# Editing an antibody against a glutamyl-tRNA synthetase

The target is the nondiscriminating glutamyl-tRNA synthetase EARS2 (mitochondrial-like isoform X1) of *Eurosta solidaginis*, possibly just one domain.

Target sequence (residues unprefixed): MLESPTNTQYLVRRVQAMIKQAYPKEQNLDLDDHHIENVLMWAAKRLTFLQDLTDSKLSFLWVRPNDFKLKYITHVFLEQMQSLIEHLACAQFTKDKLNGKLKKFADKNQLKFATFMKTLRSVLSGLKEGPGVAEMMNILSSEAVLQRLKSCINKQREQADQKQQRNNEI

Starting antibody Fv (heavy chain H:, light chain L:, each numbered sequentially): VH: QVQLQQSGPGLVKPSQTLSLTCTVAGGSISDLDGSWSWIRQPAGKGLEWIGRIGFDGSTNYNPSLKSRVTISVDTSKNQFSLRLSSVTAEDTAVYYCAREYFYDSYDWERMDVWGKGTTVTVSS VL: AIRMTQSPSSLSASVGDRVTITCQASQDIINELNWYQQKPGKAPKLLIYVASNLQTGVPSRFSGSGFGTDFTFTISSLQPEDIATYYCQQDLRYPLTFGQGTKLEIK

Co-folded model of the target and the binder:
Amino acid sequence: MLESPTNTQYLVRRVQAMIKQAYPKEQNLDLDDHHIENVLMWAAKRLTFLQDLTDSKLSFLWVRPNDFKLKYITHVFLEQMQSLIEHLACAQFTKDKLNGKLKKFADKNQLKFATFMKTLRSVLSGLKEGPGVAEMMNILSSEAVLQRLKSCINKQREQADQKQQRNNEI
Amino acid sequence: QVQLQQSGPGLVKPSQTLSLTCTVAGGSISDLDGSWSWIRQPAGKGLEWIGRIGFDGSTNYNPSLKSRVTISVDTSKNQFSLRLSSVTAEDTAVYYCAREYFYDSYDWERMDVWGKGTTVTVSS
Amino acid sequence: AIRMTQSPSSLSASVGDRVTITCQASQDIINELNWYQQKPGKAPKLLIYVASNLQTGVPSRFSGSGFGTDFTFTISSLQPEDIATYYCQQDLRYPLTFGQGTKLEIK
Repeated sequence: MLESPTNTQYLVRRVQAMIKQAYPKEQNLDLDDHHIENVLMWAAKRLTFLQDLTDSKLSFLWVRPNDFKLKYITHVFLEQMQSLIEHLACAQFTKDKLNGKLKKFADKNQLKFATFMKTLRSVLSGLKEGPGVAEMMNILSSEAVLQRLKSCINKQREQADQKQQRNNEI
Repeated sequence: QVQLQQSGPGLVKPSQTLSLTCTVAGGSISDLDGSWSWIRQPAGKGLEWIGRIGFDGSTNYNPSLKSRVTISVDTSKNQFSLRLSSVTAEDTAVYYCAREYFYDSYDWERMDVWGKGTTVTVSS
Repeated sequence: AIRMTQSPSSLSASVGDRVTITCQASQDIINELNWYQQKPGKAPKLLIYVASNLQTGVPSRFSGSGFGTDFTFTISSLQPEDIATYYCQQDLRYPLTFGQGTKLEIK
């Protein structure tokens, strides 16, 4: 594999171009050089071709969800999401450590683990299937995960505030 | 393929502790994706979930039974067990164990493997 | 705890009939609902999970639908071997809870 900084930069730029071509209408792609380097390290033993990074099941690597299905998320998850963010802020983002923390969090809140993980997948990826949620969190790293969780909370608060303003105008 | 084999006494006296065991065959109780449950059914009546235990020893119990229920794992015997204390005639039922397995690509989990049941009678 | 209410409690139908059983949750469970068949003296058998997915080996005459609080289980063409009691079960939150059951008989 290419090991020099120049060859790494070339590969990163090749990925940037490839992903921009795969998502031509997306304005907010996650194409930071460091992120792409981390993705490539993750992909080295899992993908056969570089083009496999454009698979729709891997769109979570590049596309931030911005159309949360808040009705679904609100009923299952939202009250606990702030507490989850606080627990994750100090966590090690390795797959095994994350699974343990997520299981304990779901159990403490009387949530079936599968239901909790479906909710996280929706917030993090907007998809119904893909790599395991803890693996997705490991690839994205803590900053991106926490940003997506906070974005979901903020969107939900915005919608609640708009509903309250409409009620007050009566 | 995973199978669940139930054992334990069919007759228990009032005020004593009911103790049942479920042995996992064709799989490991230490599987990180496994969750192990107990369910009961009084004769001619519906199903009542008792509780579950995960691979890490964490439990959730039905609040209606919580003060009397303990579910535990013995990894050396590939078994999980139910203890229900201070039993009365109202605890007479068929007791089932079941497995839930977490499938992380779709986040699915369901009680797809059940034991055959153990009929337990609480009587003097 | 989330209460599950089935309708009807019992049902008689003829071979070939379309049979419909409903299940209502006391609060929103999204699509986290399972359906079981139980024949006398046997353990429950999972038929449908996550509202509409058929468990492996279950005949295609069985189907499920619903979202939120209202769910439906259908047998499109009743067969003699379908005599059983049917249970819905919410799978969202602990404690897991079952409907009271629907006893299905053939006329």

Every structure and change in binding here is computed, not measured.

## Variant 1: N to T at position H:60, E to Q at H:109

What follows from a threonine in CDR-H2 and one less charge in CDR-H3?

Prediction: The calculation favors the pair, which becomes the template. H:T60 gives up a hydrogen bond to D107's backbone but keeps one to Q110 and now rests against it. H:Q109 loses the K112 salt bridge while still touching K112 and A114. Neither edit can be credited alone.

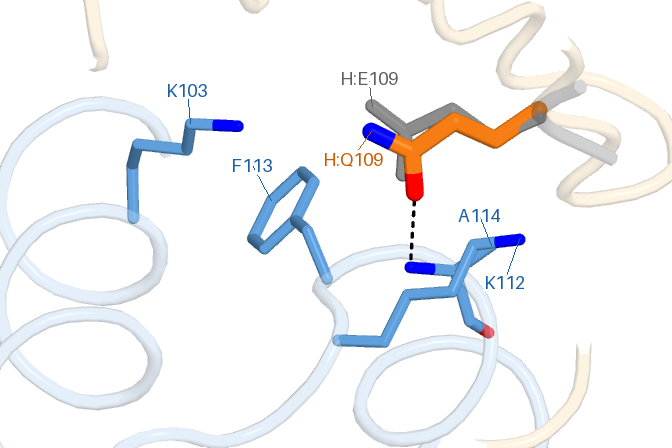
E to Q at H:109 near K112 and A114, with the old side chain gray, the new orange and target residues blue. The close-ups each come from a single predicted structure, whose polar contacts are dashed; some don't hold up in repeat predictions, and the text doesn't count them.

## Variant 2: F to I at position H:102, D to Q at H:104, I to Q at L:30

How do two CDR-H3 edits fare alongside a more polar CDR-L1?

Prediction: They are strongly disfavored. H:F102 lies against F113, A114 and M117, whereas isoleucine meets K103 and F113. H:Q104 loses contact with R121 and G132, and L:Q30 with K71. Poorer coverage of the hydrophobic patch may contribute.

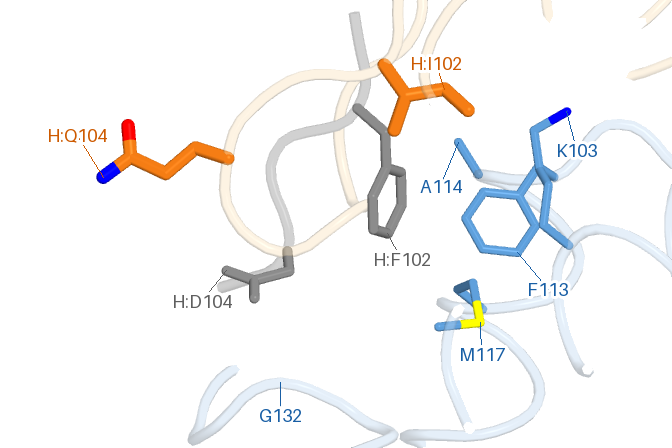
F to I at H:102 and D to Q at H:104, with F113, A114, M117 and G132.

## Variant 3: Y to T at position H:106, D to N at H:107

What if CDR-H3 trades a ring and an acid for small polar groups?

Prediction: Binding is expected to weaken. Threonine lacks the tyrosine's packing and hydrogen bond with E129, only grazing the target. H:N107 stays against M117 and K118, but the salt bridge to R121 becomes a presumably weaker hydrogen bond.

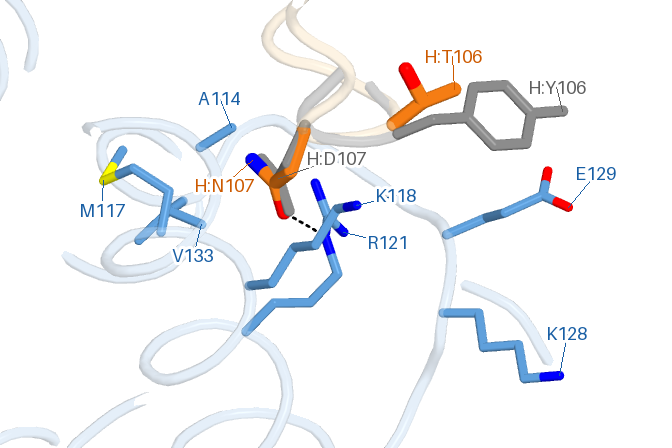
Y to T at H:106 and D to N at H:107, beside K118, R121 and E129.

## Variant 4: Y to W at position H:106, Y to I at L:94

What comes of replacing tyrosines in CDR-H3 and CDR-L3?

Prediction: The calculation heavily disfavors this. In the template, H:Y106 touches E129 and L:Y94 lies along L111 and K112. The variant cannot be placed reliably, so its contacts offer no explanation.

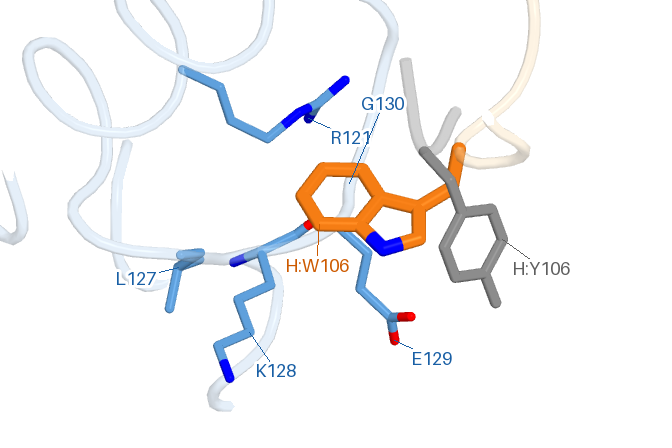
Y to W at H:106, overlaid on the template's pose near K128, E129 and G130.

## Variant 5: S to D at position H:35, F to Y at H:102, N to E at L:31

How does the target receive acids in CDR-H1 and CDR-L1, plus a hydroxyl in CDR-H3?

Prediction: Binding is predicted to improve, and this becomes the template. Two largely idle positions gain salt bridges, H:D35 with K103 and L:E31 with K128, while H:Y102 still covers F113, A114 and M117. Pairing with lysines plausibly outweighs H:D35's closeness to the target's acidic D107.

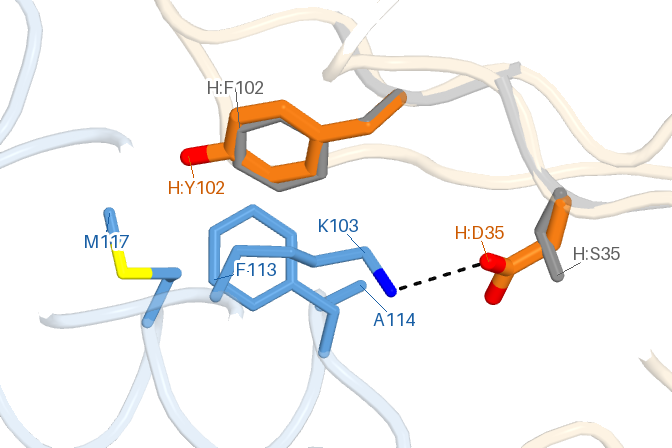
S to D at H:35 and F to Y at H:102, with K103, F113, A114 and M117.

## Variant 6: Y to W at position H:102, Y to R at H:106

Do a larger ring and a positive charge suit CDR-H3?

Prediction: The pair is disfavored. Tryptophan covers the same patch, and arginine turns packing against E129 into a salt bridge. However, H:D104 leaves G132 and H:S105 loses its backbone bond to G130, suggesting that the intervening loop fits less well.

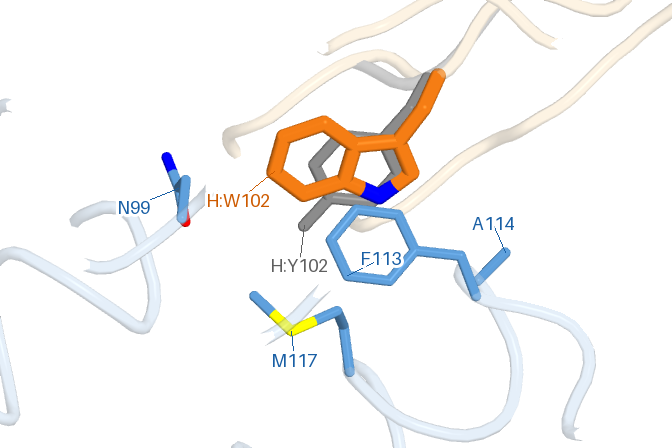
Y to W at H:102 among N99, F113, A114 and M117.

## Variant 7: D to Q at position H:104, V to D at L:50

What if CDR-H3 sheds an acid and CDR-L2 gains one?

Prediction: The edits are predicted to impair binding. L:D50 forms a salt bridge with K118, which valine only brushed. H:Q104 keeps the backbone bond to R121 but leaves G132, and H:R52 loses its bridge to D107. These losses may outweigh the gain.

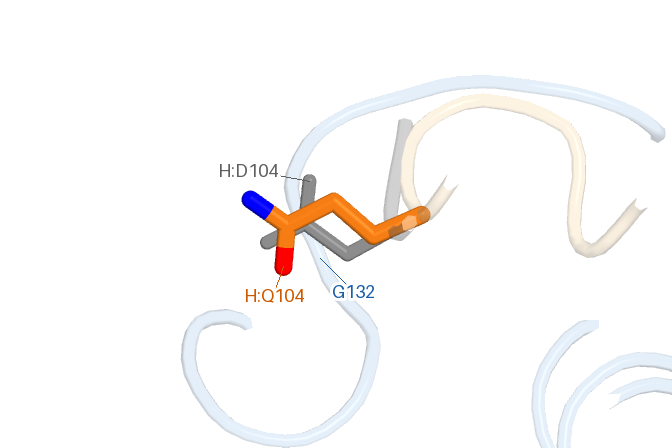
D to Q at H:104 beside G132.

## Variant 8: T to V at position H:59, D to Y at L:91

How do more hydrophobic residues fare in CDR-H2 and CDR-L3?

Prediction: Computed binding falls sharply, with no trustworthy pose. The template's H:T59 bonds to Q110 through its backbone, and L:D91 pairs with K112. Tyrosine cannot supply that charge, a possible but unconfirmed cause.

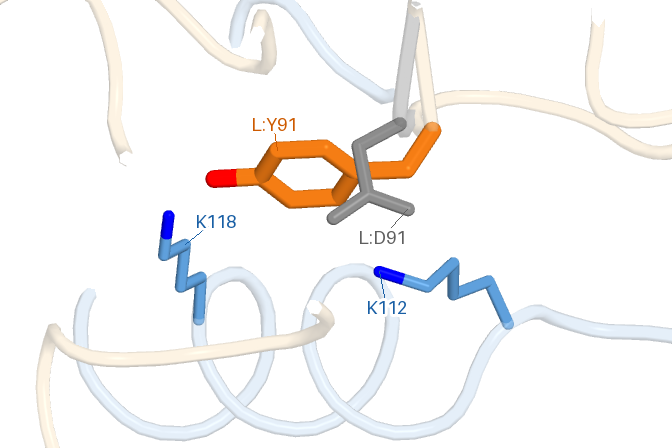
D to Y at L:91, overlaid on the template's pose near K112 and K118.

## Variant 9: S to T at position H:58, T to K at H:59

What do neighboring edits in CDR-H2 do?

Prediction: Modelled binding is essentially unchanged, and the template stays. H:T58 touches D107 as serine did. H:59 bonds to Q110 through its backbone, which lysine can do too.

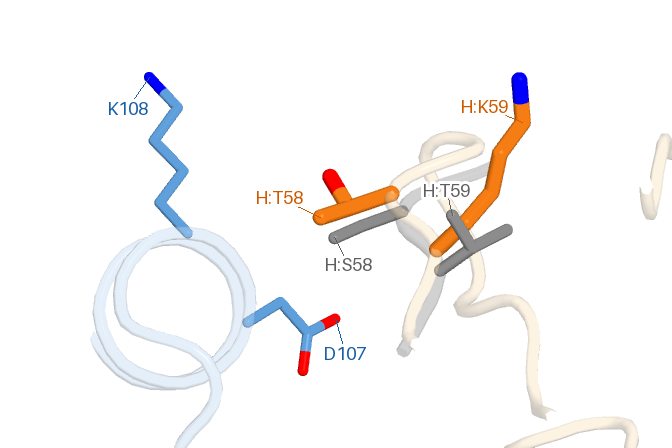
S to T at H:58 and T to K at H:59, near D107 and K108.

## Variant 10: Y to F at position H:102, D to N at L:91

What if phenylalanine returns to CDR-H3 while a CDR-L3 acid becomes an amide?

Prediction: The calculation strongly disfavors it. H:F102 misses M117 here, and L:N91 touches K112 without the former salt bridge or backbone hydrogen bond. Since phenylalanine served in earlier templates, the lost charge is the likelier cause.

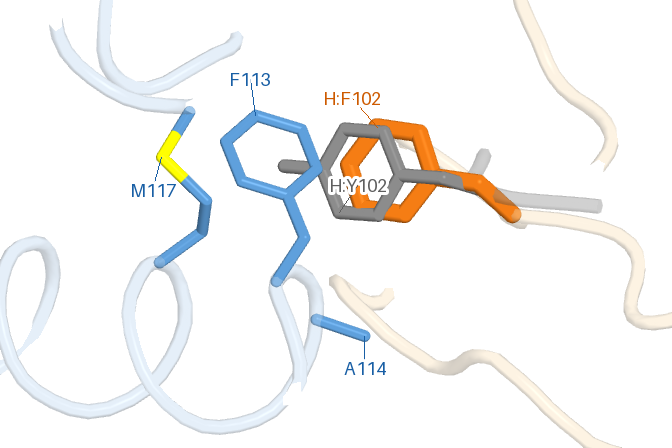
Y to F at H:102 with F113, A114 and M117.

## Variant 11: L to A at position H:32, T to H at H:60

How does a smaller CDR-H1 residue combine with a larger one in CDR-H2?

Prediction: The combination is disfavored. Alanine loses leucine's contact with N99. Histidine leaves Q110 to engage D107, whose salt bridge with H:R52 disappears. New backbone bonds from CDR-L3 apparently do not compensate.

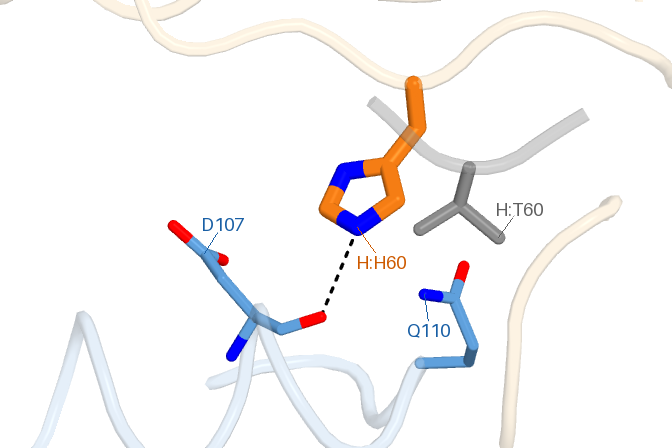
T to H at H:60 near D107 and Q110.

## Variant 12: L to I at position H:32, Q to E at H:109

What about a leucine isomer in CDR-H1 and the original glutamate in CDR-H3?

Prediction: The calculation is indifferent, so the template stands. H:I32 touches K103 instead of N99. H:E109 exchanges a hydrogen bond to K112 for a salt bridge and still bonds to A114's backbone, suggesting that acid and amide both fit.

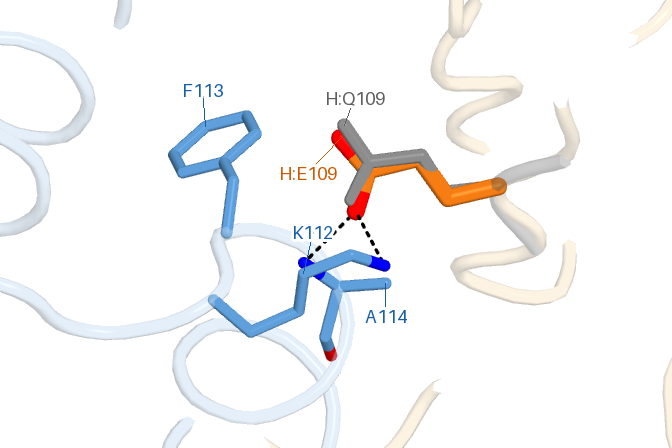
Q to E at H:109 beside K112, F113 and A114.

## Variant 13: D to N at position H:107, Y to R at L:94

What happens when CDR-H3 and CDR-L3 shift toward positive charge?

Prediction: A large loss of binding is expected. H:N107 again reduces the R121 salt bridge to a hydrogen bond. L:R94 pairs with the target's D107, but gives up tyrosine's packing against L111 and K112 and approaches K103, which probably repels it.

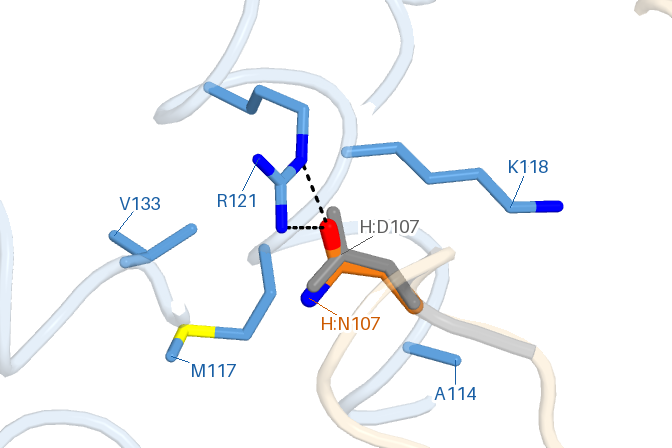
D to N at H:107 with M117, K118 and R121.

## Variant 14: R to H at position H:52, D to Y at H:107

How do rings compare with charged residues in CDR-H2 and CDR-H3?

Prediction: They are heavily disfavored. The edits remove the side chains that form salt bridges with the target's D107 and R121. That may explain the result, but the pose is too uncertain to tell.

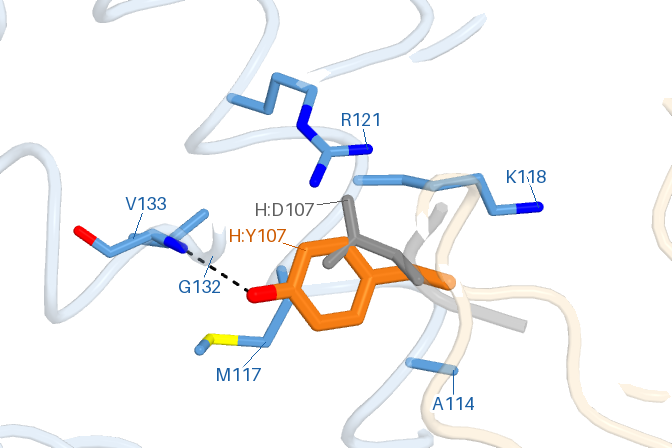
D to Y at H:107 near M117, K118, R121 and V133.

## Variant 15: S to R at position H:58, D to Y at H:107

And if that tyrosine comes with a new arginine in CDR-H2?

Prediction: The pair is predicted to impair binding. H:R58 extends its contact from D107 to K108. H:Y107 packs broadly and bonds to V133's backbone, but the R121 salt bridge goes, H:Y102 leaves M117, and H:D104 releases R121 and G132. The ring may crowd its neighbors.

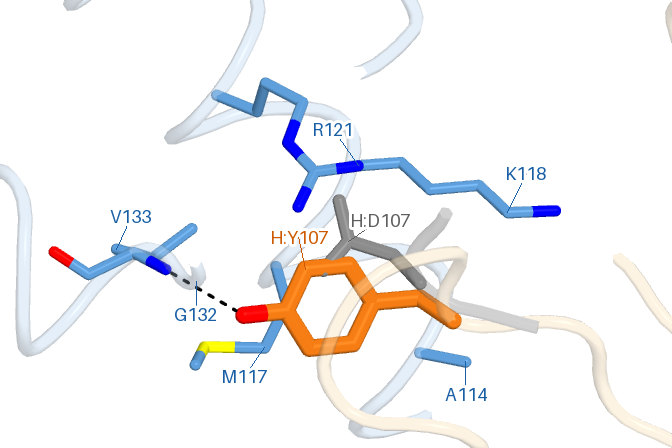
D to Y at H:107 among A114, M117, R121, G132 and V133.

## Variant 16: G to M at position H:54, Y to V at H:102, D to G at H:107

What if CDR-H2 gains bulk while CDR-H3 sheds it?

Prediction: The calculation strongly disfavors the trio and finds no dependable pose. H:G54 only skims K103 and D107, while the other edits remove the ring over the hydrophobic patch and the acid facing R121. Any could be responsible.

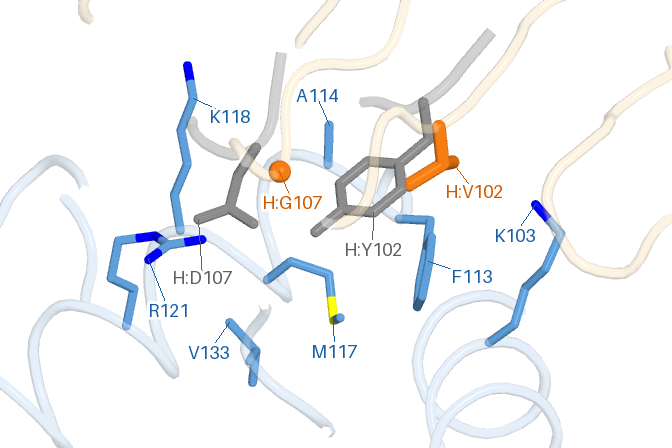
Y to V at H:102 and D to G at H:107, with F113, M117 and R121.

## Variant 17: L to V at position H:32, D to F at H:33

What do a valine and an adjacent ring do in CDR-H1?

Prediction: The calculation favors them, and both enter the template. H:V32 keeps the N99 contact and adds K103. Where aspartate had no lasting partner, H:F33 meets N99 and F113, plausibly extending coverage of the hydrophobic patch, though its effect is not isolated.

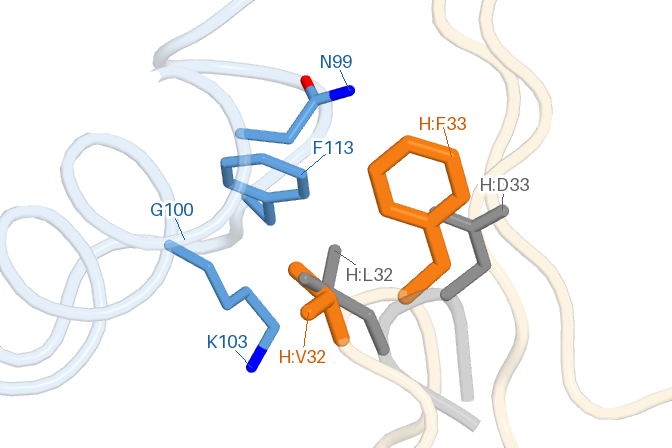
L to V at H:32 and D to F at H:33, near N99, K103 and F113.

## What the predictions favor

Variant 17, which also carries the edits of variants 1 and 5, is the best design. It is predicted to bind far better than the start, with a confidently modelled interface.

Final sequence: VH: QVQLQQSGPGLVKPSQTLSLTCTVAGGSISDVFGDWSWIRQPAGKGLEWIGRIGFDGSTTYNPSLKSRVTISVDTSKNQFSLRLSSVTAEDTAVYYCAREYYYDSYDWQRMDVWGKGTTVTVSS VL: AIRMTQSPSSLSASVGDRVTITCQASQDIIEELNWYQQKPGKAPKLLIYVASNLQTGVPSRFSGSGFGTDFTFTISSLQPEDIATYYCQQDLRYPLTFGQGTKLEIK

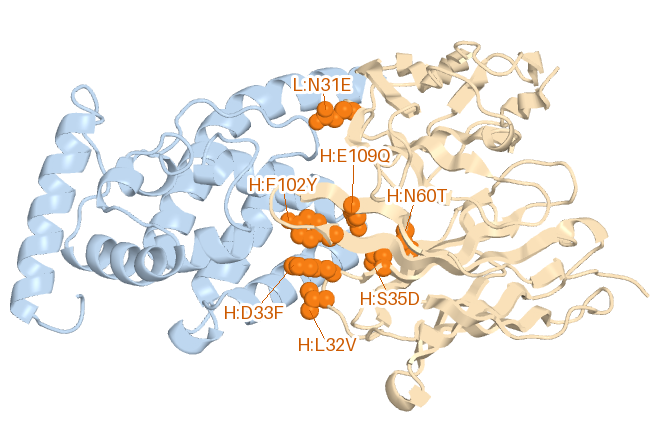
The final complex, target pale blue and binder pale orange, with side chains that differ from the start as orange spheres.

Because edits came in groups, these preferences are inferences. The predictions favor aromatic rings at H:102 and H:33 around the target's F113, with a branched hydrophobic residue at H:32. They also favor keeping H:Y106 against E129 and L:Y94 along L111 and K112.

Around that packing, they favor complementary charges: H:D107 for R121, L:D91 for K112, H:D35 for K103 and H:R52 for the target's D107. H:E100 and L:E32 also form salt bridges but were never edited, and L:E31's bridge is absent from the final model. H:109 appears to accept glutamine or glutamate.

The calculations discourage removing the acids at H:107 and L:91, putting aliphatic residues at H:102 or arginine at L:94, and gaining contacts at the expense of those made by H:D104 and H:S105.